Researcher: The target is S-adenosylmethionine decarboxylase proenzyme from the Parcubacteria group: MAAKKTRIYGLHLMIDGYDADKEKLADVSLIYKTLLEMPALINMQHVGFPHIIQFKEAEIAGLSGFIFIVESHISIHTYSNKGFISMDAYSCKTFDPDILIKHIKETFGVQTMETNTVVRGKRFPINFRDPADKHFDSETNKRGNR

The starting minibinder is: DPEVDEIDKEHKEVYAAINEEDPRAYQIAFRILYLLAKGKNTTEADKKEMRKLLKELKEQVKASN

The predicted pose of the binder on its target:
Amino acid sequence: MAAKKTRIYGLHLMIDGYDADKEKLADVSLIYKTLLEMPALINMQHVGFPHIIQFKEAEIAGLSGFIFIVESHISIHTYSNKGFISMDAYSCKTFDPDILIKHIKETFGVQTMETNTVVRGKRFPINFRDPADKHFDSETNKRGNR
Amino acid sequence: DPEVDEIDKEHKEVYAAINEEDPRAYQIAFRILYLLAKGKNTTEADKKEMRKLLKELKEQVKASN
């Protein structure tokens, strides 16, 4: 057996925003456009188009949307009557979180933000004898290795 | 563009009335949202398509509510 090799798999940005612009948080067209445009801001390609649904139950009124990217996904959840937005960007390709943080803050008028950036899959397995893993080996310095 | 802005406003009102368990209504709504996202690249054909889709969406929401 060849010795096992591992690498980090990806980067996960989590944003929670407070006291945001309630009209913008309720704007389904704005949320759709934001989901469609954000992948390009971090040099990624969306796959398909945004999917957005609404919730009106149990004192919860909001919009939930996501878009696939080649490398994983981006999602947005808003609770407009609470002035609250929650956002995820997860990718196995490295990106600058500050680009998306600034964009969300400006687009939705977020006054106070909590942000977390987490490295995921720290022990993502690589097997030198598996031809599929050669792609990950040659890409190691370009993906998730910051 | 005032025409696109009016379509957007009307669509938001109808979107809010979509039944959560009506996938056909959401399918129509996503087509409208895509066309609205084109912004300044919106053509006259796109506007005509959005008006057609908006009529279809209104009928679908009414039928499922």
């Amino acid at each position: 057996m060849a010795a096992k090799k591992t690498r980090i798999y990806g980067l996960h940005l989590m944003i929670d925003g407070y006291d945001a612009d309630k009209e913008k948080l309720a704007d389904v067209s704005l949320i759709y456009k934001t989901l469609l445009e954000m992948p390009a801001l971090i040099n990624m390609q969306h796959v398909g188009f945004p999917h957005i649904i609404q919730f009106k139950e149990a004192e919860i009124a909001g919009l939930s949307g996501f878009i696939f990217i080649v490398e994983s996904h981006i999602s947005i959840h808003t609770y407009s009557n609470k002035g609250f937005i929650s956002m995820d960007a997860y990718s196995c390709k490295t990106f600058d979180p500050d680009i998306l943080i600034k964009h969300i803050k400006e687009t939705f008028g977020v006054q106070t933000m909590e942000t977390n950036t987490v490295v995921r899959g720290k022990r993502f397995p690589i097997n030198f004898r598996d031809p599929a893993d050669k792609h990950f080996d040659s890409e190691t310095n370009k993906r998730g290795n910051r | 563009d005032p025409e696109v802005d009016e379509i957007d406003k009307e669509h938001k009102e109808v979107y809010a009335a979509i039944n959560e368990e009506d996938p056909r209504a959401y399918q129509i709504a996503f087509r409208i949202l895509y066309l609205l996202a084109k912004g300044k690249n919106t053509t006259e054909a796109d506007k005509k398509e959005m008006r057609k889709l908006l009529k279809e969406l209104k009928e679908q929401v009414k039928a499922s509510n």

Modeller: Every structure and every effect on binding here comes from computation, not measurement.

Researcher: If we put proline in place of the binder's Ala37, does it hold the target any differently?

Modeller: Yes, it is predicted to lose much of its hold. Ala37, in the second helix, rests against target Tyr32, and with proline no reliable binding arrangement emerges. Proline lacks a backbone amide hydrogen and probably distorts the helix. The starting design remains the template, which changes only when a step improves on it.

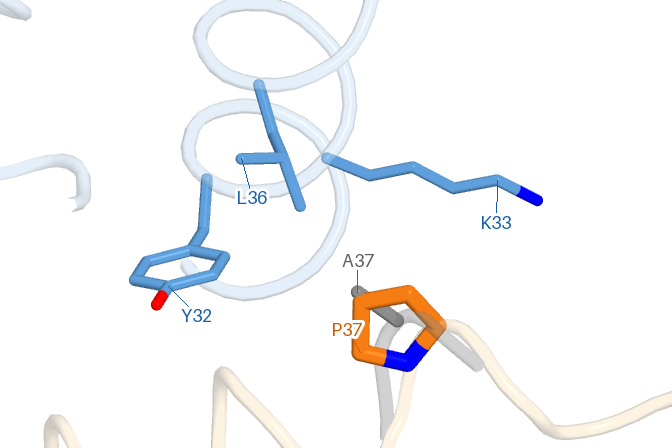
Proline (orange) in place of Ala37 (gray), overlaid on the template's pose beside target Tyr32, Lys33 and Leu36 (blue). Here and below, any dashes link polar atoms that lie close in one sampled model; some don't hold up in repeat predictions, and the text doesn't count them.

Researcher: Does asparagine in place of Tyr34 tend to improve or spoil binding?

Modeller: It tends to spoil predicted binding. Asparagine still meets target Tyr32 and Phe49, even adding a hydrogen bond to Tyr32, but a small amide probably covers these rings less well than tyrosine does.

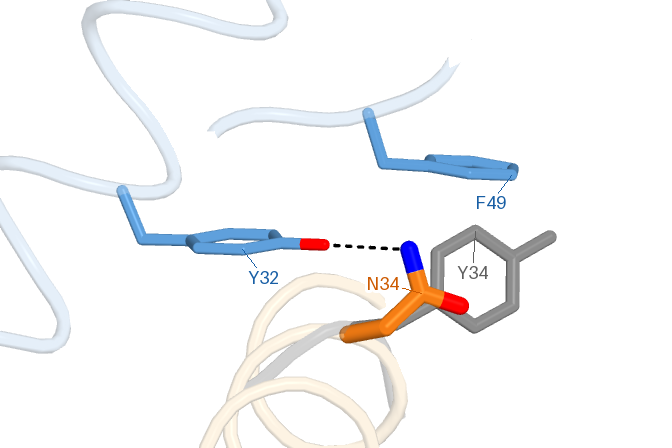
Asparagine in place of Tyr34, with target Tyr32 and Phe49.

Researcher: Rate valine in place of Phe30 as positive, negative or null for affinity.

Modeller: Negative, by prediction. Phe30 lies against target His51 and Ile52, whereas the valine variant cannot be placed with confidence. Valine may be too short to fill that space.

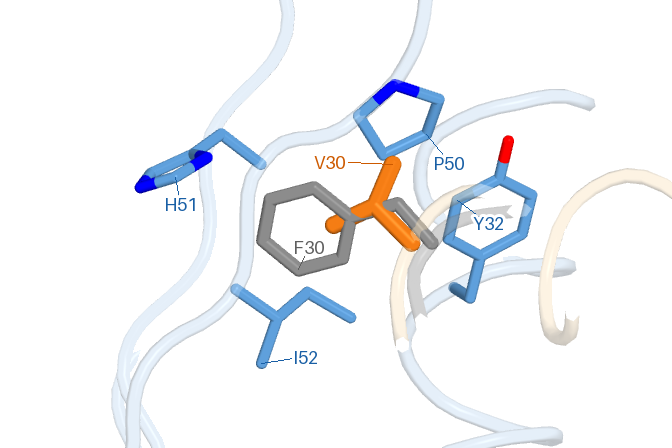
Valine in place of Phe30, with target Tyr32, Pro50, His51 and Ile52.

Researcher: How does histidine in place of Tyr26 look for binding?

Modeller: Promising: modelled binding improves, and this becomes the template. Tyrosine contacts target Ile53 and hydrogen-bonds to the Gln54 backbone, while histidine only grazes Ile52. The benefit may be indirect: binder Glu20 gains a hydrogen bond to target Gln54, and binder Tyr34 reaches target Leu36. However, binder Tyr15 loses its bond to the target's Ile52 backbone, and binder Ala37 leaves target Tyr32.

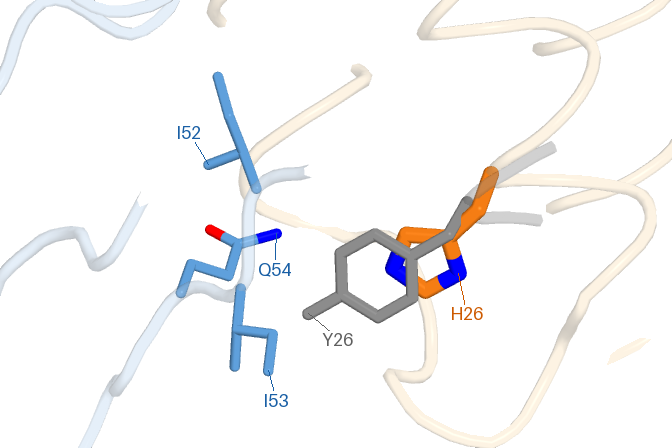
Histidine in place of Tyr26, with target Ile52, Ile53 and Gln54.

Researcher: With glutamate in place of Gly39, would the binder lose grip?

Modeller: Yes, its predicted grip would loosen greatly. This loop glycine has no lasting target contact, and glutamate adds a salt bridge to target Lys33, so the contacts do not explain the loss. The loop may need a backbone shape that glycine adopts more easily.

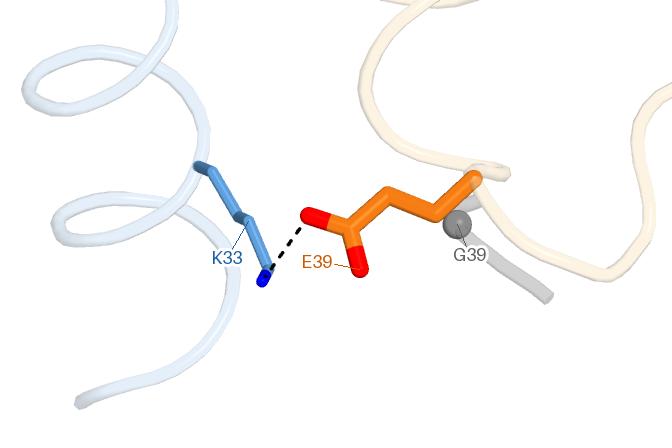
Glutamate in place of Gly39, with target Lys33.

Researcher: Does glutamate in place of Leu33 change the binder's hold?

Modeller: Yes, its computed hold is far weaker. Leu33 nestles against target Val28, Ser29 and Tyr32, and the variant finds no dependable position. Burying a charge on this largely nonpolar patch is probably costly.

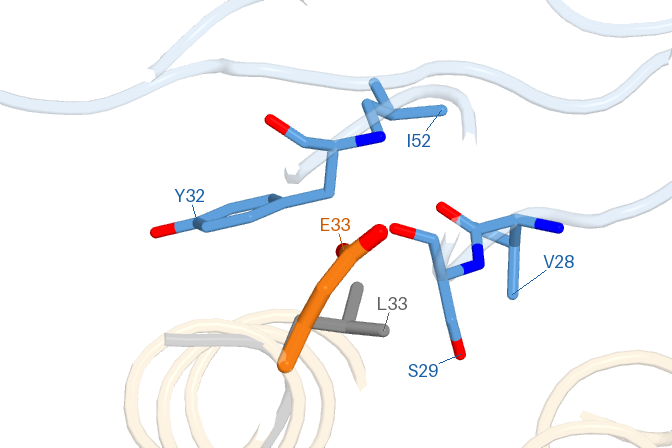
Glutamate in place of Leu33, overlaid on the template's pose beside target Val28, Ser29, Tyr32 and Ile52.

Researcher: Does lysine in place of Glu20 improve or spoil binding?

Modeller: It is predicted to spoil it badly. Glu20 lies against target Gln54 and hydrogen-bonds to it, while lysine merely brushes Gln54 and Glu57. Lysine's side chain cannot accept a hydrogen bond, which may be what this loop position needs.

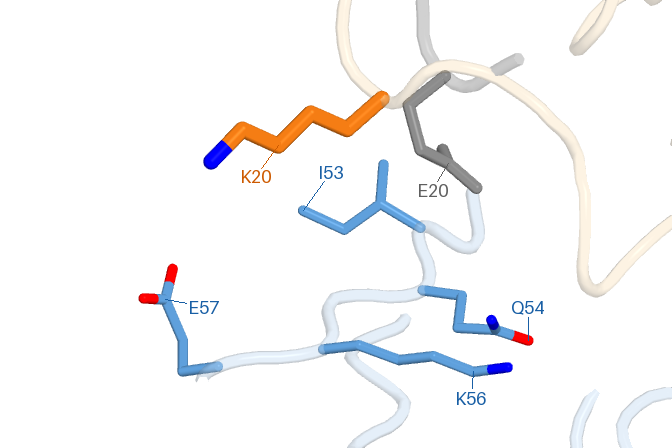
Lysine in place of Glu20, with target Ile53, Gln54, Lys56 and Glu57.

Researcher: Is glycine in place of Leu33 positive, negative or null for affinity?

Modeller: Strongly negative in the prediction. The side chain that meets target Val28, Ser29 and Tyr32 is gone, and the binder's placement becomes uncertain. Together with the glutamate step, this suggests a need for nonpolar bulk.

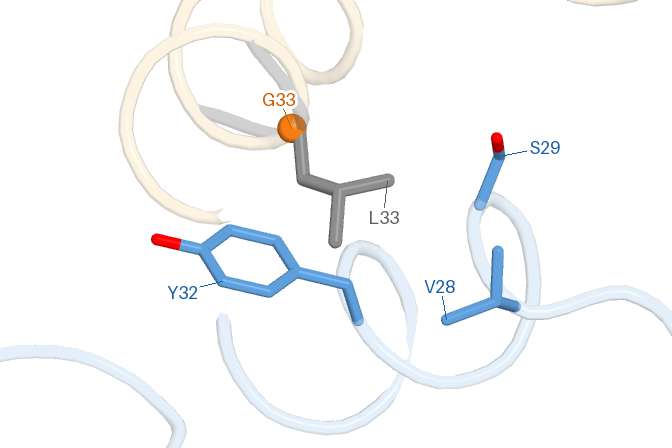
Glycine in place of Leu33, overlaid on the template's pose beside target Val28, Ser29 and Tyr32.

Researcher: How does leucine in place of Phe30 look?

Modeller: Poor; computed binding deteriorates. Leucine keeps the contact with target His51 but loses Ile52, and binder Tyr34 slips off target Leu36. Since valine also falls short, the broad ring seems to matter beyond simply being nonpolar.

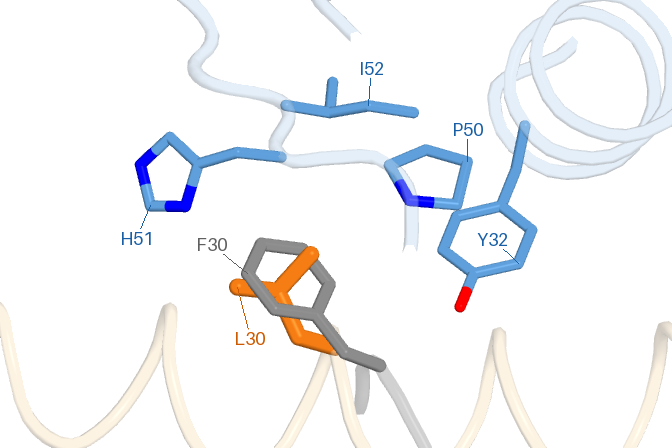
Leucine in place of Phe30, with target Tyr32, Pro50, His51 and Ile52.

Researcher: Would threonine in place of Asp8 loosen the grip?

Modeller: Yes, it is expected to loosen sharply. Asp8, in the first helix, hydrogen-bonds to target Ser29 while sitting near the like charge of target Asp27. Threonine removes that charge pairing, yet yields no trustworthy pose. The hydrogen bond may outweigh the repulsion.

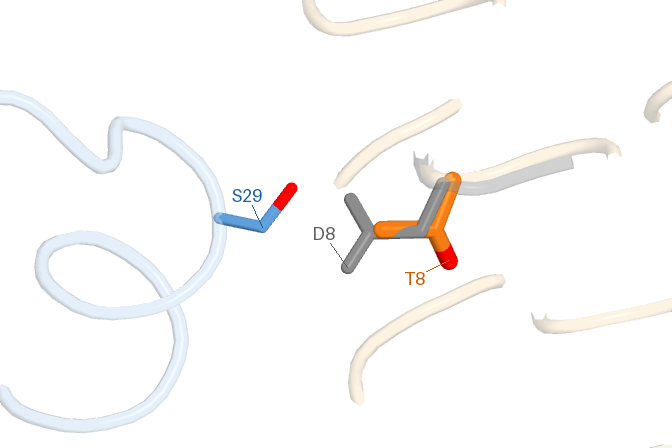
Threonine in place of Asp8, with target Ser29.

Researcher: With glutamate in place of Ile18, does the binder hold on any differently?

Modeller: Not really; the predicted hold is about the same, so the template keeps isoleucine. Both residues hydrogen-bond to target Lys56 through their backbone, which may explain why this loop position tolerates the substitution.

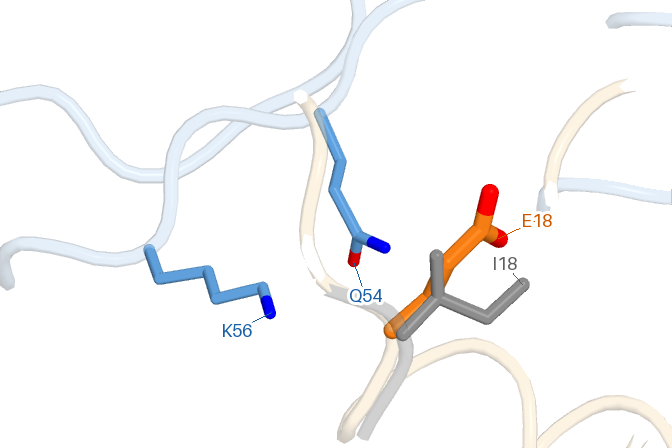
Glutamate in place of Ile18, with target Gln54 and Lys56.

Researcher: Does arginine in place of Tyr34 tend to help or harm binding?

Modeller: It harms modelled binding severely. Tyrosine spans target Tyr32, Leu36 and Phe49, while arginine retains only Phe49, and binder Glu20 also lets go of target Gln54. As with asparagine, a strongly polar side chain seems a poor substitute for the ring.

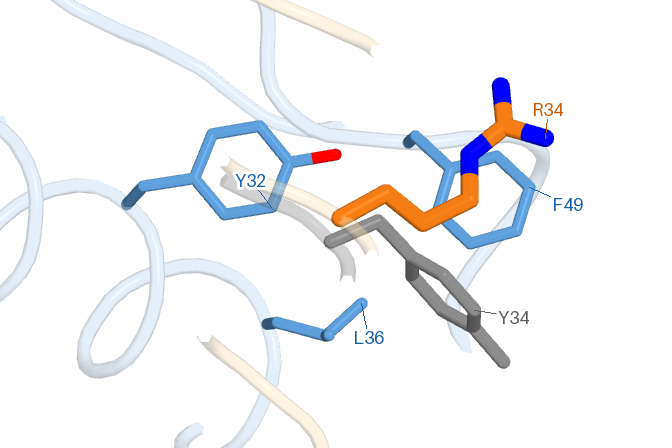
Arginine in place of Tyr34, with target Tyr32, Leu36 and Phe49.

Researcher: Rate methionine in place of Ile18 for affinity.

Modeller: Positive, by prediction, and the substitution joins the template. The backbone bond to target Lys56 persists, and binder Glu20 gains a hydrogen bond to the target's Gln54 backbone. Methionine makes no new contact itself, so it may help by letting the loop settle differently.

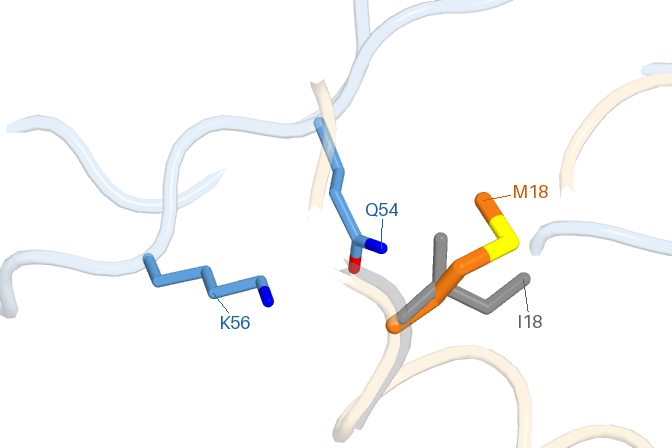
Methionine in place of Ile18, with target Gln54 and Lys56.

Researcher: How does glutamate in place of Ala17 look?

Modeller: Unremarkable, with computed binding about unchanged, so alanine stays. At the end of the first helix, either residue only skims target Lys56. The opposite charges are close, but form no salt bridge.

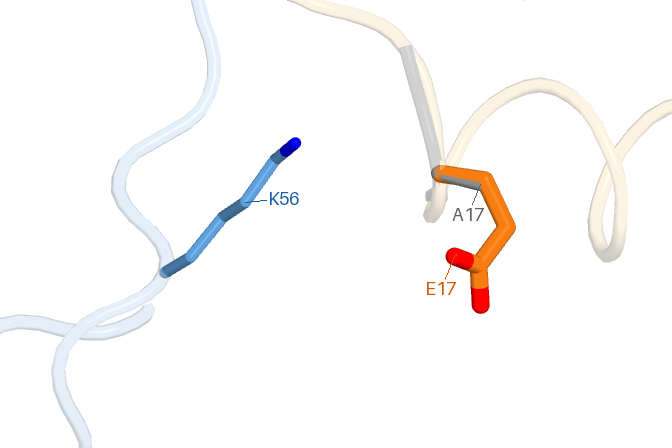
Glutamate in place of Ala17, with target Lys56.

Researcher: Would the binder lose grip with arginine in place of His26?

Modeller: Yes, its predicted grip would be far looser. His26 makes only glancing contact with target Ile52, yet arginine leaves the binding arrangement in doubt. Lost contacts hardly explain that; a long, charged side chain may fit poorly where histidine and tyrosine are accommodated.

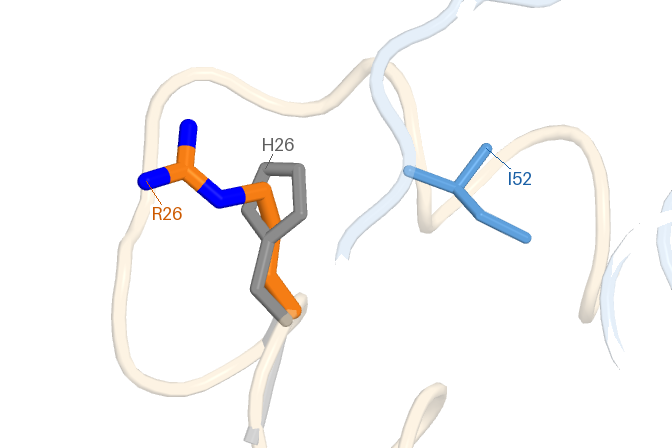
Arginine in place of His26, overlaid on the template's pose beside target Ile52.

Researcher: If we put valine in place of Ala16, does the hold change?

Modeller: Yes, the binder is expected to lose hold. Alanine's backbone hydrogen bond to target Lys56 disappears, and valine only brushes Gln54 and Lys56. Its extra bulk may shift the end of the first helix.

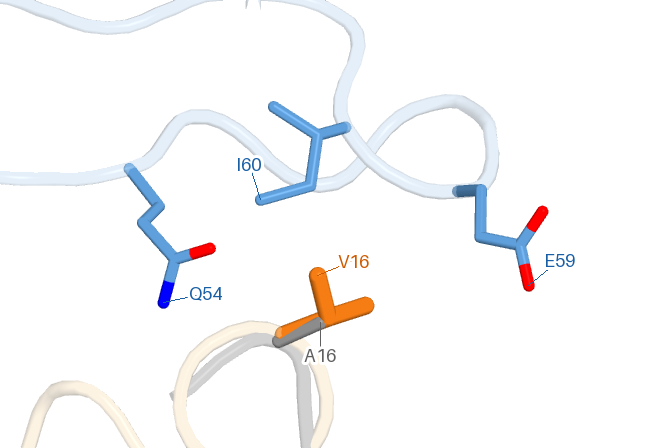
Valine in place of Ala16, with target Gln54, Glu59 and Ile60.

Researcher: On the current template, does glutamate in place of Gly39 improve or spoil binding?

Modeller: It spoils predicted binding here too, though less severely. Glutamate again forms a salt bridge with target Lys33 where glycine has no stable contact, and again this appears not to repay a cost to the loop.

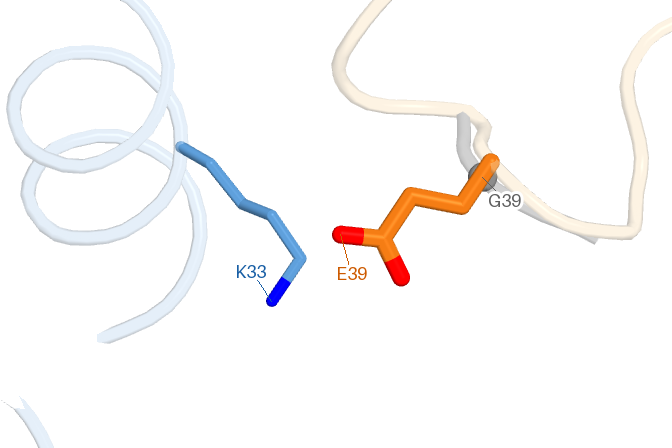
Glutamate in place of Gly39, with target Lys33.

Researcher: Is asparagine in place of Ala16 positive, negative or null?

Modeller: Negative for computed affinity. Asparagine keeps the backbone bond to target Lys56 and adds a hydrogen bond to target Gln54, but binder Glu20 loses its own bonds to Gln54. They may compete, and the valine step likewise suggests that larger residues disturb this region.

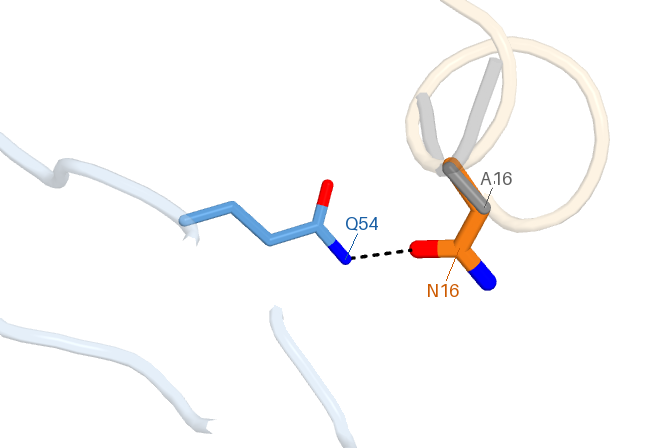
Asparagine in place of Ala16, with target Gln54.

Researcher: How does phenylalanine in place of His11 look for binding?

Modeller: Promising: predicted binding improves, and the substitution is kept. His11, in the first helix, has no consistent target contact. Phenylalanine lightly touches target Val28 and Ser29, and binder Ala37 returns to target Tyr32. The ring may extend the nonpolar face, though such faint contacts explain little.

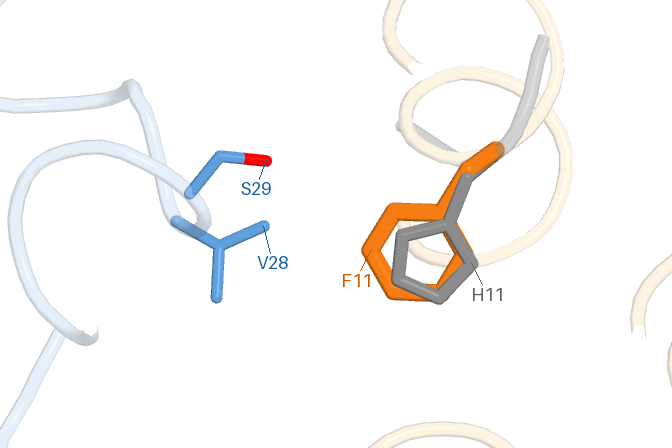
Phenylalanine in place of His11, with target Val28 and Ser29.

Researcher: Which design is best overall?

Modeller: The one with phenylalanine in place of His11, methionine in place of Ile18 and histidine in place of Tyr26. It is predicted to bind far better than the start, with a confidently modelled interface. Its sequence is: DPEVDEIDKEFKEVYAAMNEEDPRAHQIAFRILYLLAKGKNTTEADKKEMRKLLKELKEQVKASN

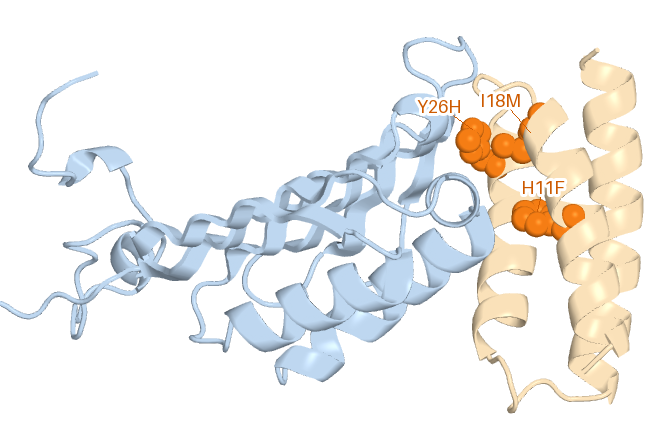
The whole final complex, with the target pale blue, the binder pale orange and the side chains that differ from the start as orange spheres.

Researcher: What does this target want from a binder?

Modeller: The predictions favor a largely nonpolar face on the binder's second helix: aromatic Phe30 against target His51 and Ile52, bulky Leu33 against target Val28, Ser29 and Tyr32, aromatic Tyr34 across target Tyr32, Leu36 and Phe49, and helix-friendly Ala37 beside target Tyr32 and Lys33.

On the first helix, Asp8 hydrogen-bonds to target Ser29. Binder Lys12 pairs with target Asp27, and binder Tyr15 meets target Val28 and Gln54, though neither position is varied. Further along, the predictions favor a small Ala16 and a flexible Met18, whose backbones bond to target Lys56, and Glu20 as a hydrogen-bond partner for target Gln54. At the binder's margins they prefer Phe11 and His26, despite little direct contact.

They argue against proline at binder position 37, smaller side chains at 30, charge or lost bulk at 33 and 34, arginine at 26, lysine at 20, threonine at 8 and larger residues at 16. They also favor keeping Gly39 over trading it for a salt bridge.